An arginine projecting from a helix, with small alanines nearby and glutamates farther out, marked this site on an MBL fold metallo-hydrolase from Bacillales. The binder was a nanobody of 122 residues, numbered here sequentially and not by an antibody scheme. All structures and binding outcomes were predicted, and none was measured.

Target sequence: IAPSLPFIKRTLADAEELDVAGGLVVIHTPGHTEGHISLYHPMSKTLITGDAMLIRESTLQGPNPIQTPNLDQAYQSLARFAAFDIKRVICYHGGTYESGTLNEEIAQIVEMGPAK

Starting binder: QVQLVESGGGSVQAGGSLRLSCAASGSSVSNLVMGWYRQAPGKQRELVAAITIGGYLVYADFVKGRFTISRDNAKNTVYLQMNSLKPEDTAVYYCKARDVLNIYSRDIYTYWGQGTQVTVSS

Structure prediction before any mutation:
């Protein structure tokens, strides 16, 4: 399946869960690309951020400012993660991140926004 | 359409306290990410504190320990308790709300209050 979702059997604008491993929730997180999405797996409380976040030096971070054309849009779209209880993050860059304070860490990144 | 009205600002001496209130209408504060921001003259607007839908708290480094954000769902109001105020806390304080529950929309709706002035004199 291509990284972009326009070729999944139908657009996820039909509000359908992906029926993989008990369902995936699609979250629109434009910024890296206009069509960028993140995925949330409710049963494992895992957020798959794609390029919306990265892991560098064992630290979860927001979008890469050099590789994110619309950085303000990207940070605004991350606010949607506040609707979810997240125990694990999987990023395209840096792999998997877990923490006992992950929801607080994500909230900090989102609300502080890009570096000034 | 969410509307936000701040109150509780005013003038105090350094070391004093103020409690800001942000009354919301149009949506429940329990469904919004709520925050306080401030803007001093000639400065950019900056985060002071935020509270997420799940109740997770974020504080800017400069205010952690002195200020407390809280939420009263019954009054549909968010508060900022400001203690040990310093002259550098002088600014207009703004309430902000983000409606994050429509995860299928490409737009996040953000709402701002009109602001309330806080002045801290030596």
């Amino acid at each position: 399946i291509a990284p972009s979702l326009p070729f999944i059997k139908r657009t996820l604008a039909d509000a359908e869960e992906l029926d993989v491993a008990g369902g995936l929730v699609v979250i629109h997180t434009p910024g890296h690309t206009e069509g960028h999405i993140s995925l949330y797996h409710p049963m494992s409380k895992t957020l798959i951020t794609g390029d919306a976040m990265l892991i560098r030096e064992s630290t979860l971070q927001g979008p890469n400012p050099i590789q994110t054309p619309n950085l303000d849009q990207a940070y605004q779209s991350l606010a949607r993660f506040a609707a979810f209880d997240i125990k694990r993050v999987i990023c395209y860059h840096g792999g998997t991140y877990e923490s006992g304070t992950l929801n607080e860490e994500i909230a900090q990144i989102v609300e502080m926004g890009p570096a000034k | 359409q969410v509307q936000l009205v701040e109150s509780g600002g005013g003038s105090v001496q350094a070391g004093g306290s103020l409690r800001l209130s942000c009354a919301a209408s149009g949506s429940s504060v329990s469904n919004l990410v709520m925050g306080w921001y401030r803007q001093a003259p000639g400065k950019q607007r900056e985060l002071v504190a935020a509270i997420t839908i799940g109740g997770y708290l974020v504080y800017a480094d400069f205010v952690k320990g002195r200020f407390t954000i809280s939420r009263d769902n019954a009054k549909n109001t968010v508060y900022l308790q400001m203690n040990s105020l310093k002259p550098e806390d002088t600014a207009v304080y703004y309430c902000k709300a983000r409606d994050v529950l429509n995860i299928y929309s490409r737009d996040i709706y953000t709402y701002w209050g009109q602001g309330t002035q806080v002045t801290v004199s030596s």

At the outset, the binder's CDR3 held that arginine, target Arg80, through backbone hydrogen bonds from Ser105 and Asp107. CDR2 and framework Leu47 lay along the target helix spanning Asn103 to Met112. Each candidate was built from, and compared with, the incumbent, the best design so far.

Model output for p.Val33Tyr + p.Ala50His + p.Ser105Trp showed greatly impaired binding. Binder Val33 had grazed target Ala82 and Glu111, Ala50 had rested against Glu111, and Ser105 had bonded to target Arg80. With all three enlarged, no reliable pose emerged, possibly because of crowding.

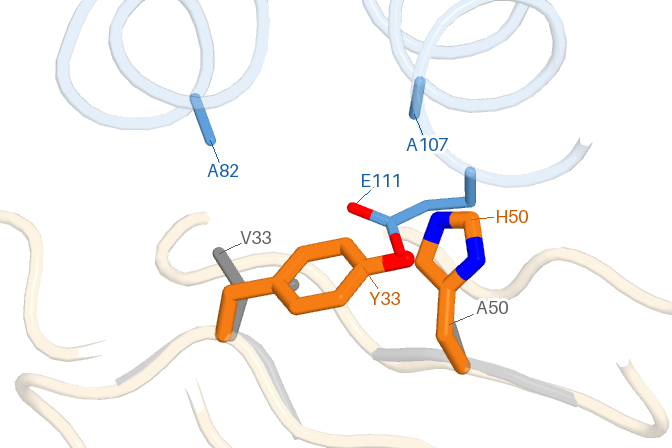
Binder p.Val33Tyr + p.Ala50His is overlaid on the earlier pose near target Ala82 and Glu111, with old side chains gray, new ones orange and target residues blue. Each close-up shows one of several predicted models, with close polar atoms joined by dashes; the discussion ignores those that don't recur across predictions.

The p.Gly54Arg variant gained predicted affinity and became the incumbent. The CDR2 glycine had made no lasting contact, whereas arginine reached target loop residues Phe84 and Asp85. Its length and positive charge plausibly suited an aromatic ring beside an acid. Binder Ile53 also picked up target Ala82 and Ala83, and binder Val58 added target Met112.

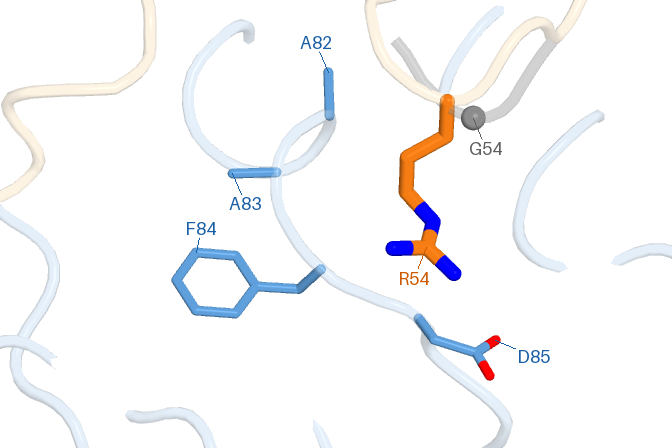
Binder p.Gly54Arg is shown with target Ala82, Ala83, Phe84 and Asp85.

The paired substitutions p.Val58Leu + p.Tyr104Ser sharply weakened modelled binding. Binder Val58 had sat against target Ala107, Gln108, Glu111 and Met112, while binder Tyr104 covered target strand residues Val26 and His28. The candidate could not be placed with confidence. A poorly fitting leucine or the missing ring could have contributed.

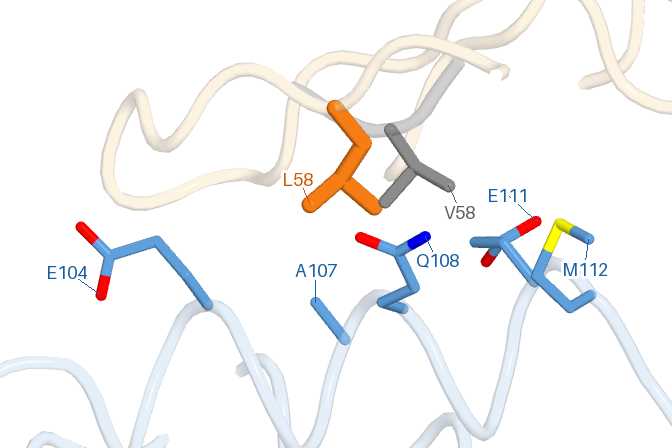
Binder p.Val58Leu is shown with target Ala107, Gln108, Glu111 and Met112.

For p.Tyr59Thr + p.Tyr104Gln, the model returned essentially unaltered binding, and the incumbent stayed. Binder position 59 lost its faint contact with target Gln108 and Met112, and Gln104 only brushed target Val26 and His28. Neither tyrosine therefore seemed indispensable.

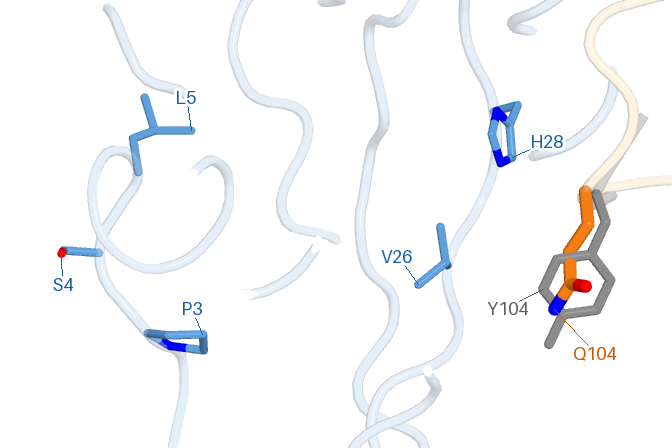
Binder p.Tyr104Gln is shown near target Val26 and His28.

The p.Leu101Phe + p.Arg106Lys + p.Ile108Leu variant lost predicted affinity. In CDR3, Leu101 had skimmed target Ala83, Arg106 had formed a salt bridge with target Glu34, and Ile108 had leaned on target Gln76, Ser77 and Arg80. None of the replacements held a stable contact, so conserving charge and hydrophobicity was apparently not enough.

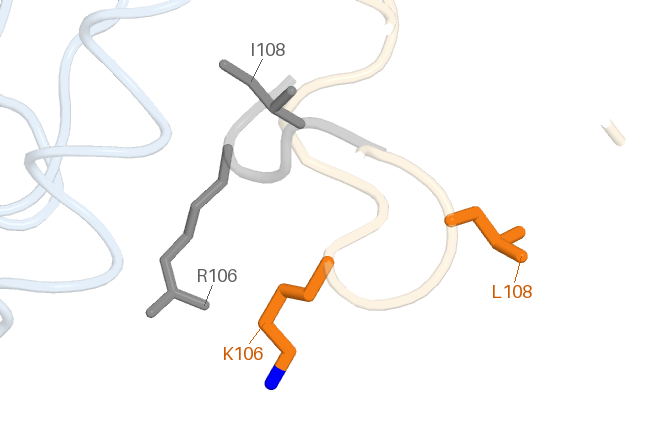
Binder p.Arg106Lys + p.Ile108Leu is shown with the old binder overlaid on the new pose.

The triple substitution p.Leu32Tyr + p.Val33Thr + p.Ile108Val strengthened computed binding and was carried forward. In CDR1, position 32 stayed off the target, and Thr33 grazed target Ala82 and Glu111 as valine had. Binder Val108 still lay against target Gln76, Ser77 and Arg80, without the earlier backbone bond to Gln76. Elsewhere, binder Arg54 gained target Ala83 and binder Arg98 gained target Ala79, while other contacts lapsed. These mixed shifts did not clearly explain the improvement.

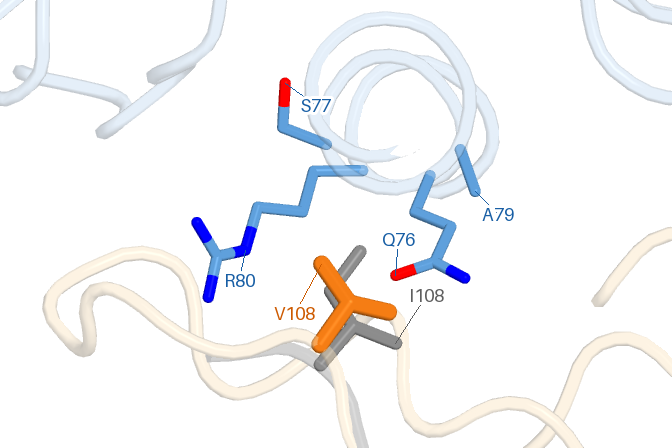
Binder p.Ile108Val is shown with target Gln76, Ser77, Ala79 and Arg80.

Modelling p.Val100Leu + p.Tyr104Arg + p.Arg106His gave severely impaired binding. Binder Leu100 kept target Ala79 but lost Arg80, and binder Arg104 left target His28. Binder His106, shorter than arginine and mostly uncharged, gave up the salt bridge and hydrogen bond to target Glu34. CDR3 appeared to have loosened at several points together.

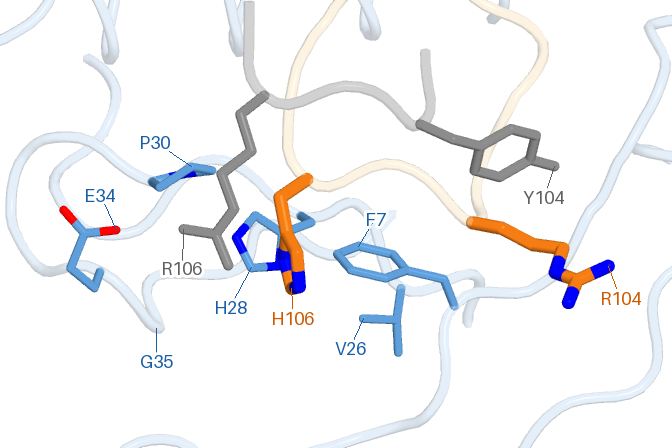
Binder p.Tyr104Arg + p.Arg106His is shown with target Val26, His28, Pro30 and Glu34.

The p.Arg98Met + p.Ile103Pro + p.Arg106Pro variant suffered a large loss of predicted affinity and had no dependable pose. Binder Arg98 and Arg106 had paired with target Glu111 and Glu34, respectively. Binder Ile103 had nestled among target Ile27, Arg80 and Phe84, bonding backbone to backbone with His28. Proline restricts the backbone and lacks an amide hydrogen, so the prolines may have distorted the loop.

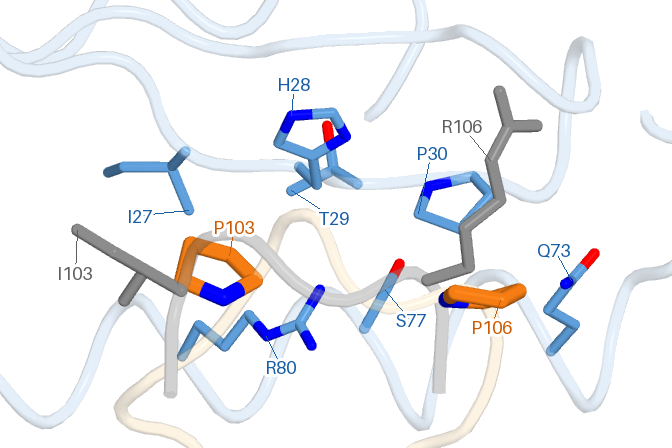
Binder p.Ile103Pro + p.Arg106Pro is overlaid on the earlier pose near target Ile27, His28, Pro30 and Arg80.

The CDR2 substitution p.Ala50His greatly weakened predicted binding. Histidine kept alanine's contact with target Glu111 and even added a hydrogen bond, while binder Tyr56 bonded to target Asn103. However, binder Leu47 lost target Met112. The larger ring may have wedged the surfaces apart, at a cost the new bonds could not repay.

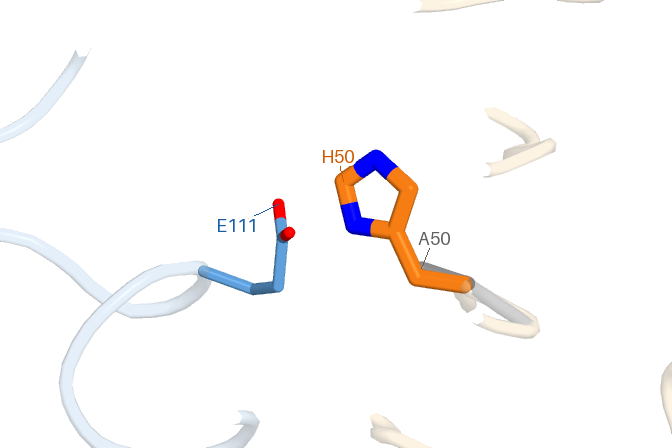
Binder p.Ala50His is shown beside target Glu111, with the old binder overlaid on the new pose.

Model output for p.Ile53Pro indicated strongly impaired binding. Binder Ile53 had rested on target Ala82, whereas proline met target Glu111. Binder Leu47, Ala50 and Arg54 lost target Met112, Glu111 and Ala82, respectively, suggesting that the disturbance spread beyond one side chain.

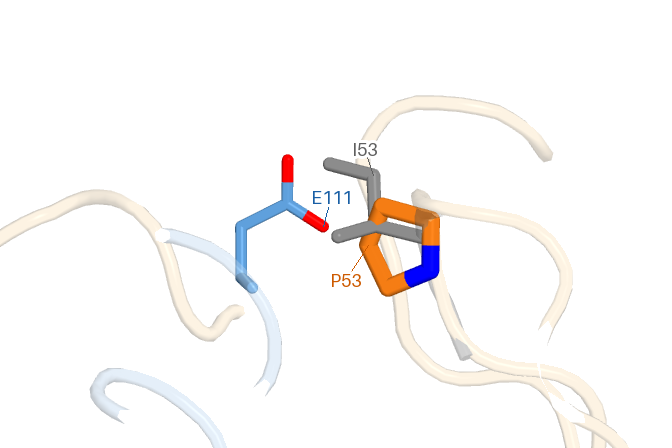
Binder p.Ile53Pro is shown beside target Glu111, with the old binder overlaid on the new pose.

The p.Tyr104Asp + p.Ser105Asn + p.Arg106Gln variant lost much of its computed affinity. The binder took a different pose, and these positions let go of target His28, Arg80 and Glu34, respectively. Adding an acid while removing a positive charge may have been unfavorable near Glu34.

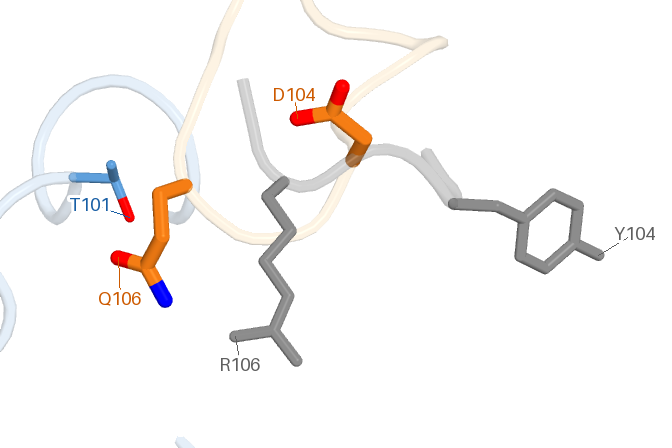
Binder p.Tyr104Asp + p.Arg106Gln is shown with target Thr101, with the old binder overlaid on the new pose.

The acidic pair p.Tyr104Asp + p.Ser105Asp markedly weakened modelled binding. The pose changed again, and their contacts with target His28 and Arg80 vanished. Although aspartate might seem a natural partner for arginine, serine had bonded through its backbone, so loop shape probably mattered more than opposite charge.

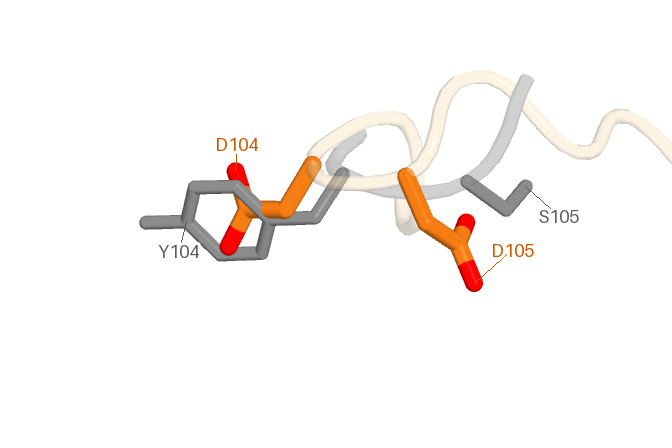
Binder p.Tyr104Asp + p.Ser105Asp is shown with the old binder overlaid on the new pose.

For p.Arg98Glu + p.Arg106Pro, the prediction was heavily impaired binding, with no trustworthy pose. The binder arginines that had paired with target Glu111 and Glu34 were both gone. Repulsion from Glu111, loss of the Glu34 pairing or a stiffened loop were all possible causes.

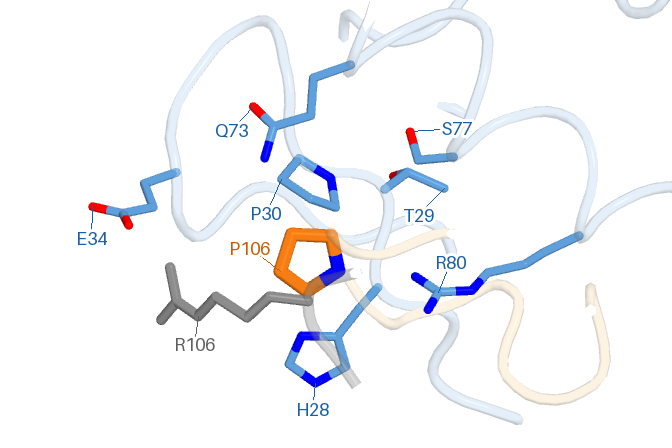
Binder p.Arg106Pro is overlaid on the earlier pose near target Pro30, Glu34 and Arg80.

The p.Val100Asn + p.Ile103Glu + p.Asp107Trp variant fell steeply in predicted affinity and found no convincing placement. All three original residues had contacted target Arg80, with binder Val100 also touching target Ala79. Glutamate probably suited the hydrophobic target Ile27 and Phe84 poorly, though its effect was not isolated.

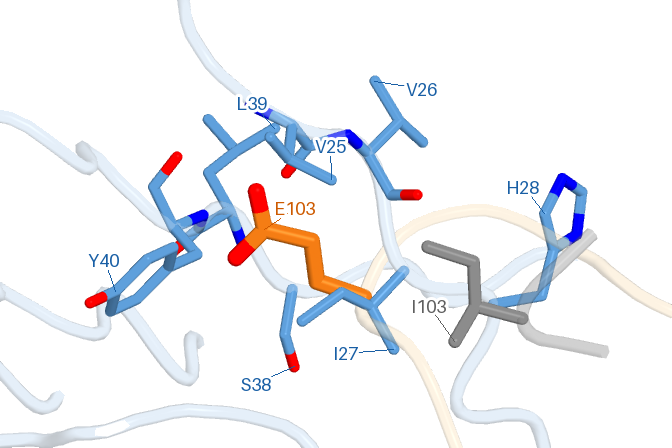
Binder p.Ile103Glu is overlaid on the earlier pose near target Val25, Val26, Ile27 and His28.

The CDR3 substitution p.Ser105Thr drastically weakened computed binding. The backbone bond to target Arg80 disappeared, and binder Leu47, Thr52 and Arg54 lost target Met112, Ala82 and Ala83, respectively. Threonine adds only a methyl group, but branching so near the backbone may have disfavored the loop's bound shape.

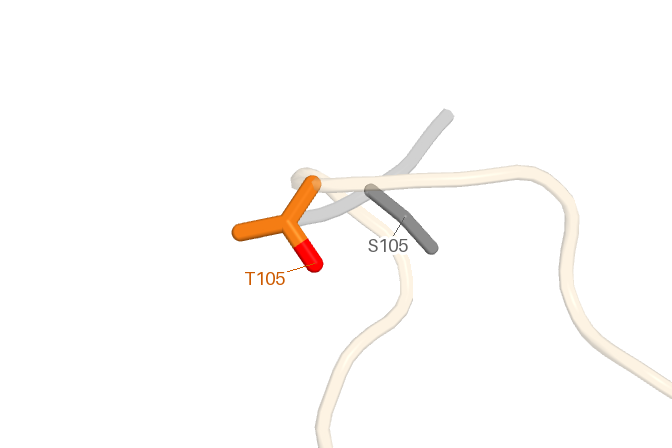
Binder p.Ser105Thr is shown with the old binder overlaid on the new pose.

Model output for p.Asn31Asp + p.Arg98Met showed improved binding, making this candidate the incumbent. CDR1 position 31 had no persistent contact before or after. Binder Met98 remained against target Ala79 but gave up the salt bridge to Glu111, which was evidently dispensable here. A nonpolar chain may have suited the alanine better, but neither substitution was tested alone.

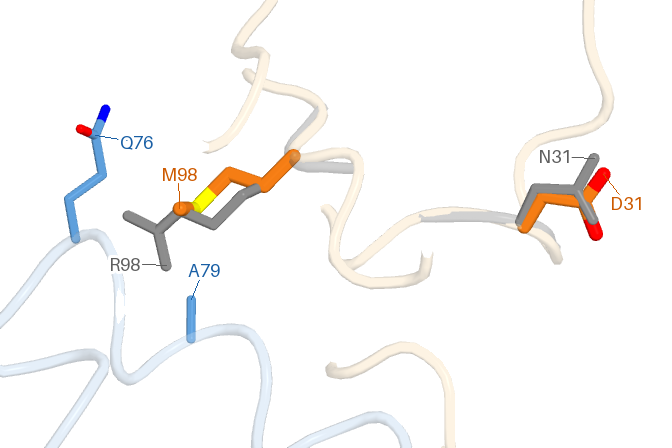
Binder p.Asn31Asp + p.Arg98Met is shown with target Gln76 and Ala79, with the old binder overlaid on the new pose.

That candidate was the best overall, with a confident modelled interface and far better predicted binding than the start. It carried p.Asn31Asp + p.Leu32Tyr + p.Val33Thr + p.Gly54Arg + p.Arg98Met + p.Ile108Val.

Final binder: QVQLVESGGGSVQAGGSLRLSCAASGSSVSDYTMGWYRQAPGKQRELVAAITIRGYLVYADFVKGRFTISRDNAKNTVYLQMNSLKPEDTAVYYCKAMDVLNIYSRDVYTYWGQGTQVTVSS

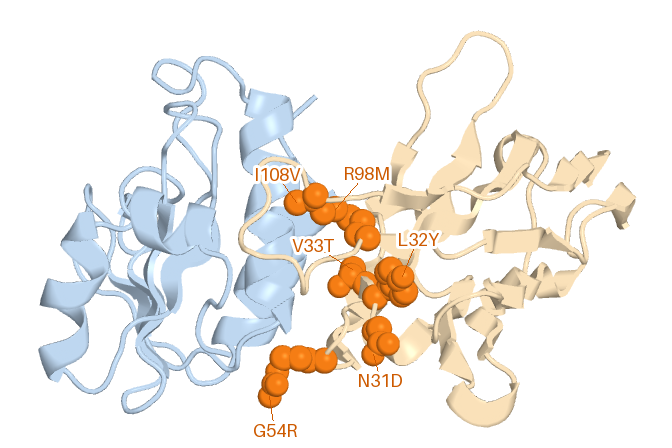
The final complex is shown with the target pale blue, the binder pale orange and the side chains that differ from the start as orange spheres.

The predictions favored a CDR3 that surrounded target Arg80 with backbone hydrogen bonds from Asn102, Ser105 and Asp107. The best design supported these with nonpolar side chains at 98, 100, 103 and 108, and with Arg106 facing target Glu34. In CDR2, the predictions favored a small residue at 50, isoleucine over proline at 53, and arginine at 54 reaching target Phe84 and Asp85, the only gain traced to a single substitution. Binder Leu47 and Val58 supplied hydrophobic contact around target Glu111 and Met112.

The clearest things to avoid in the binder were bulk at 50, proline at 53 and branching at 105. Prolines or new acids in CDR3, and replacements of Arg106, were also disfavored, though only ever tested in combination.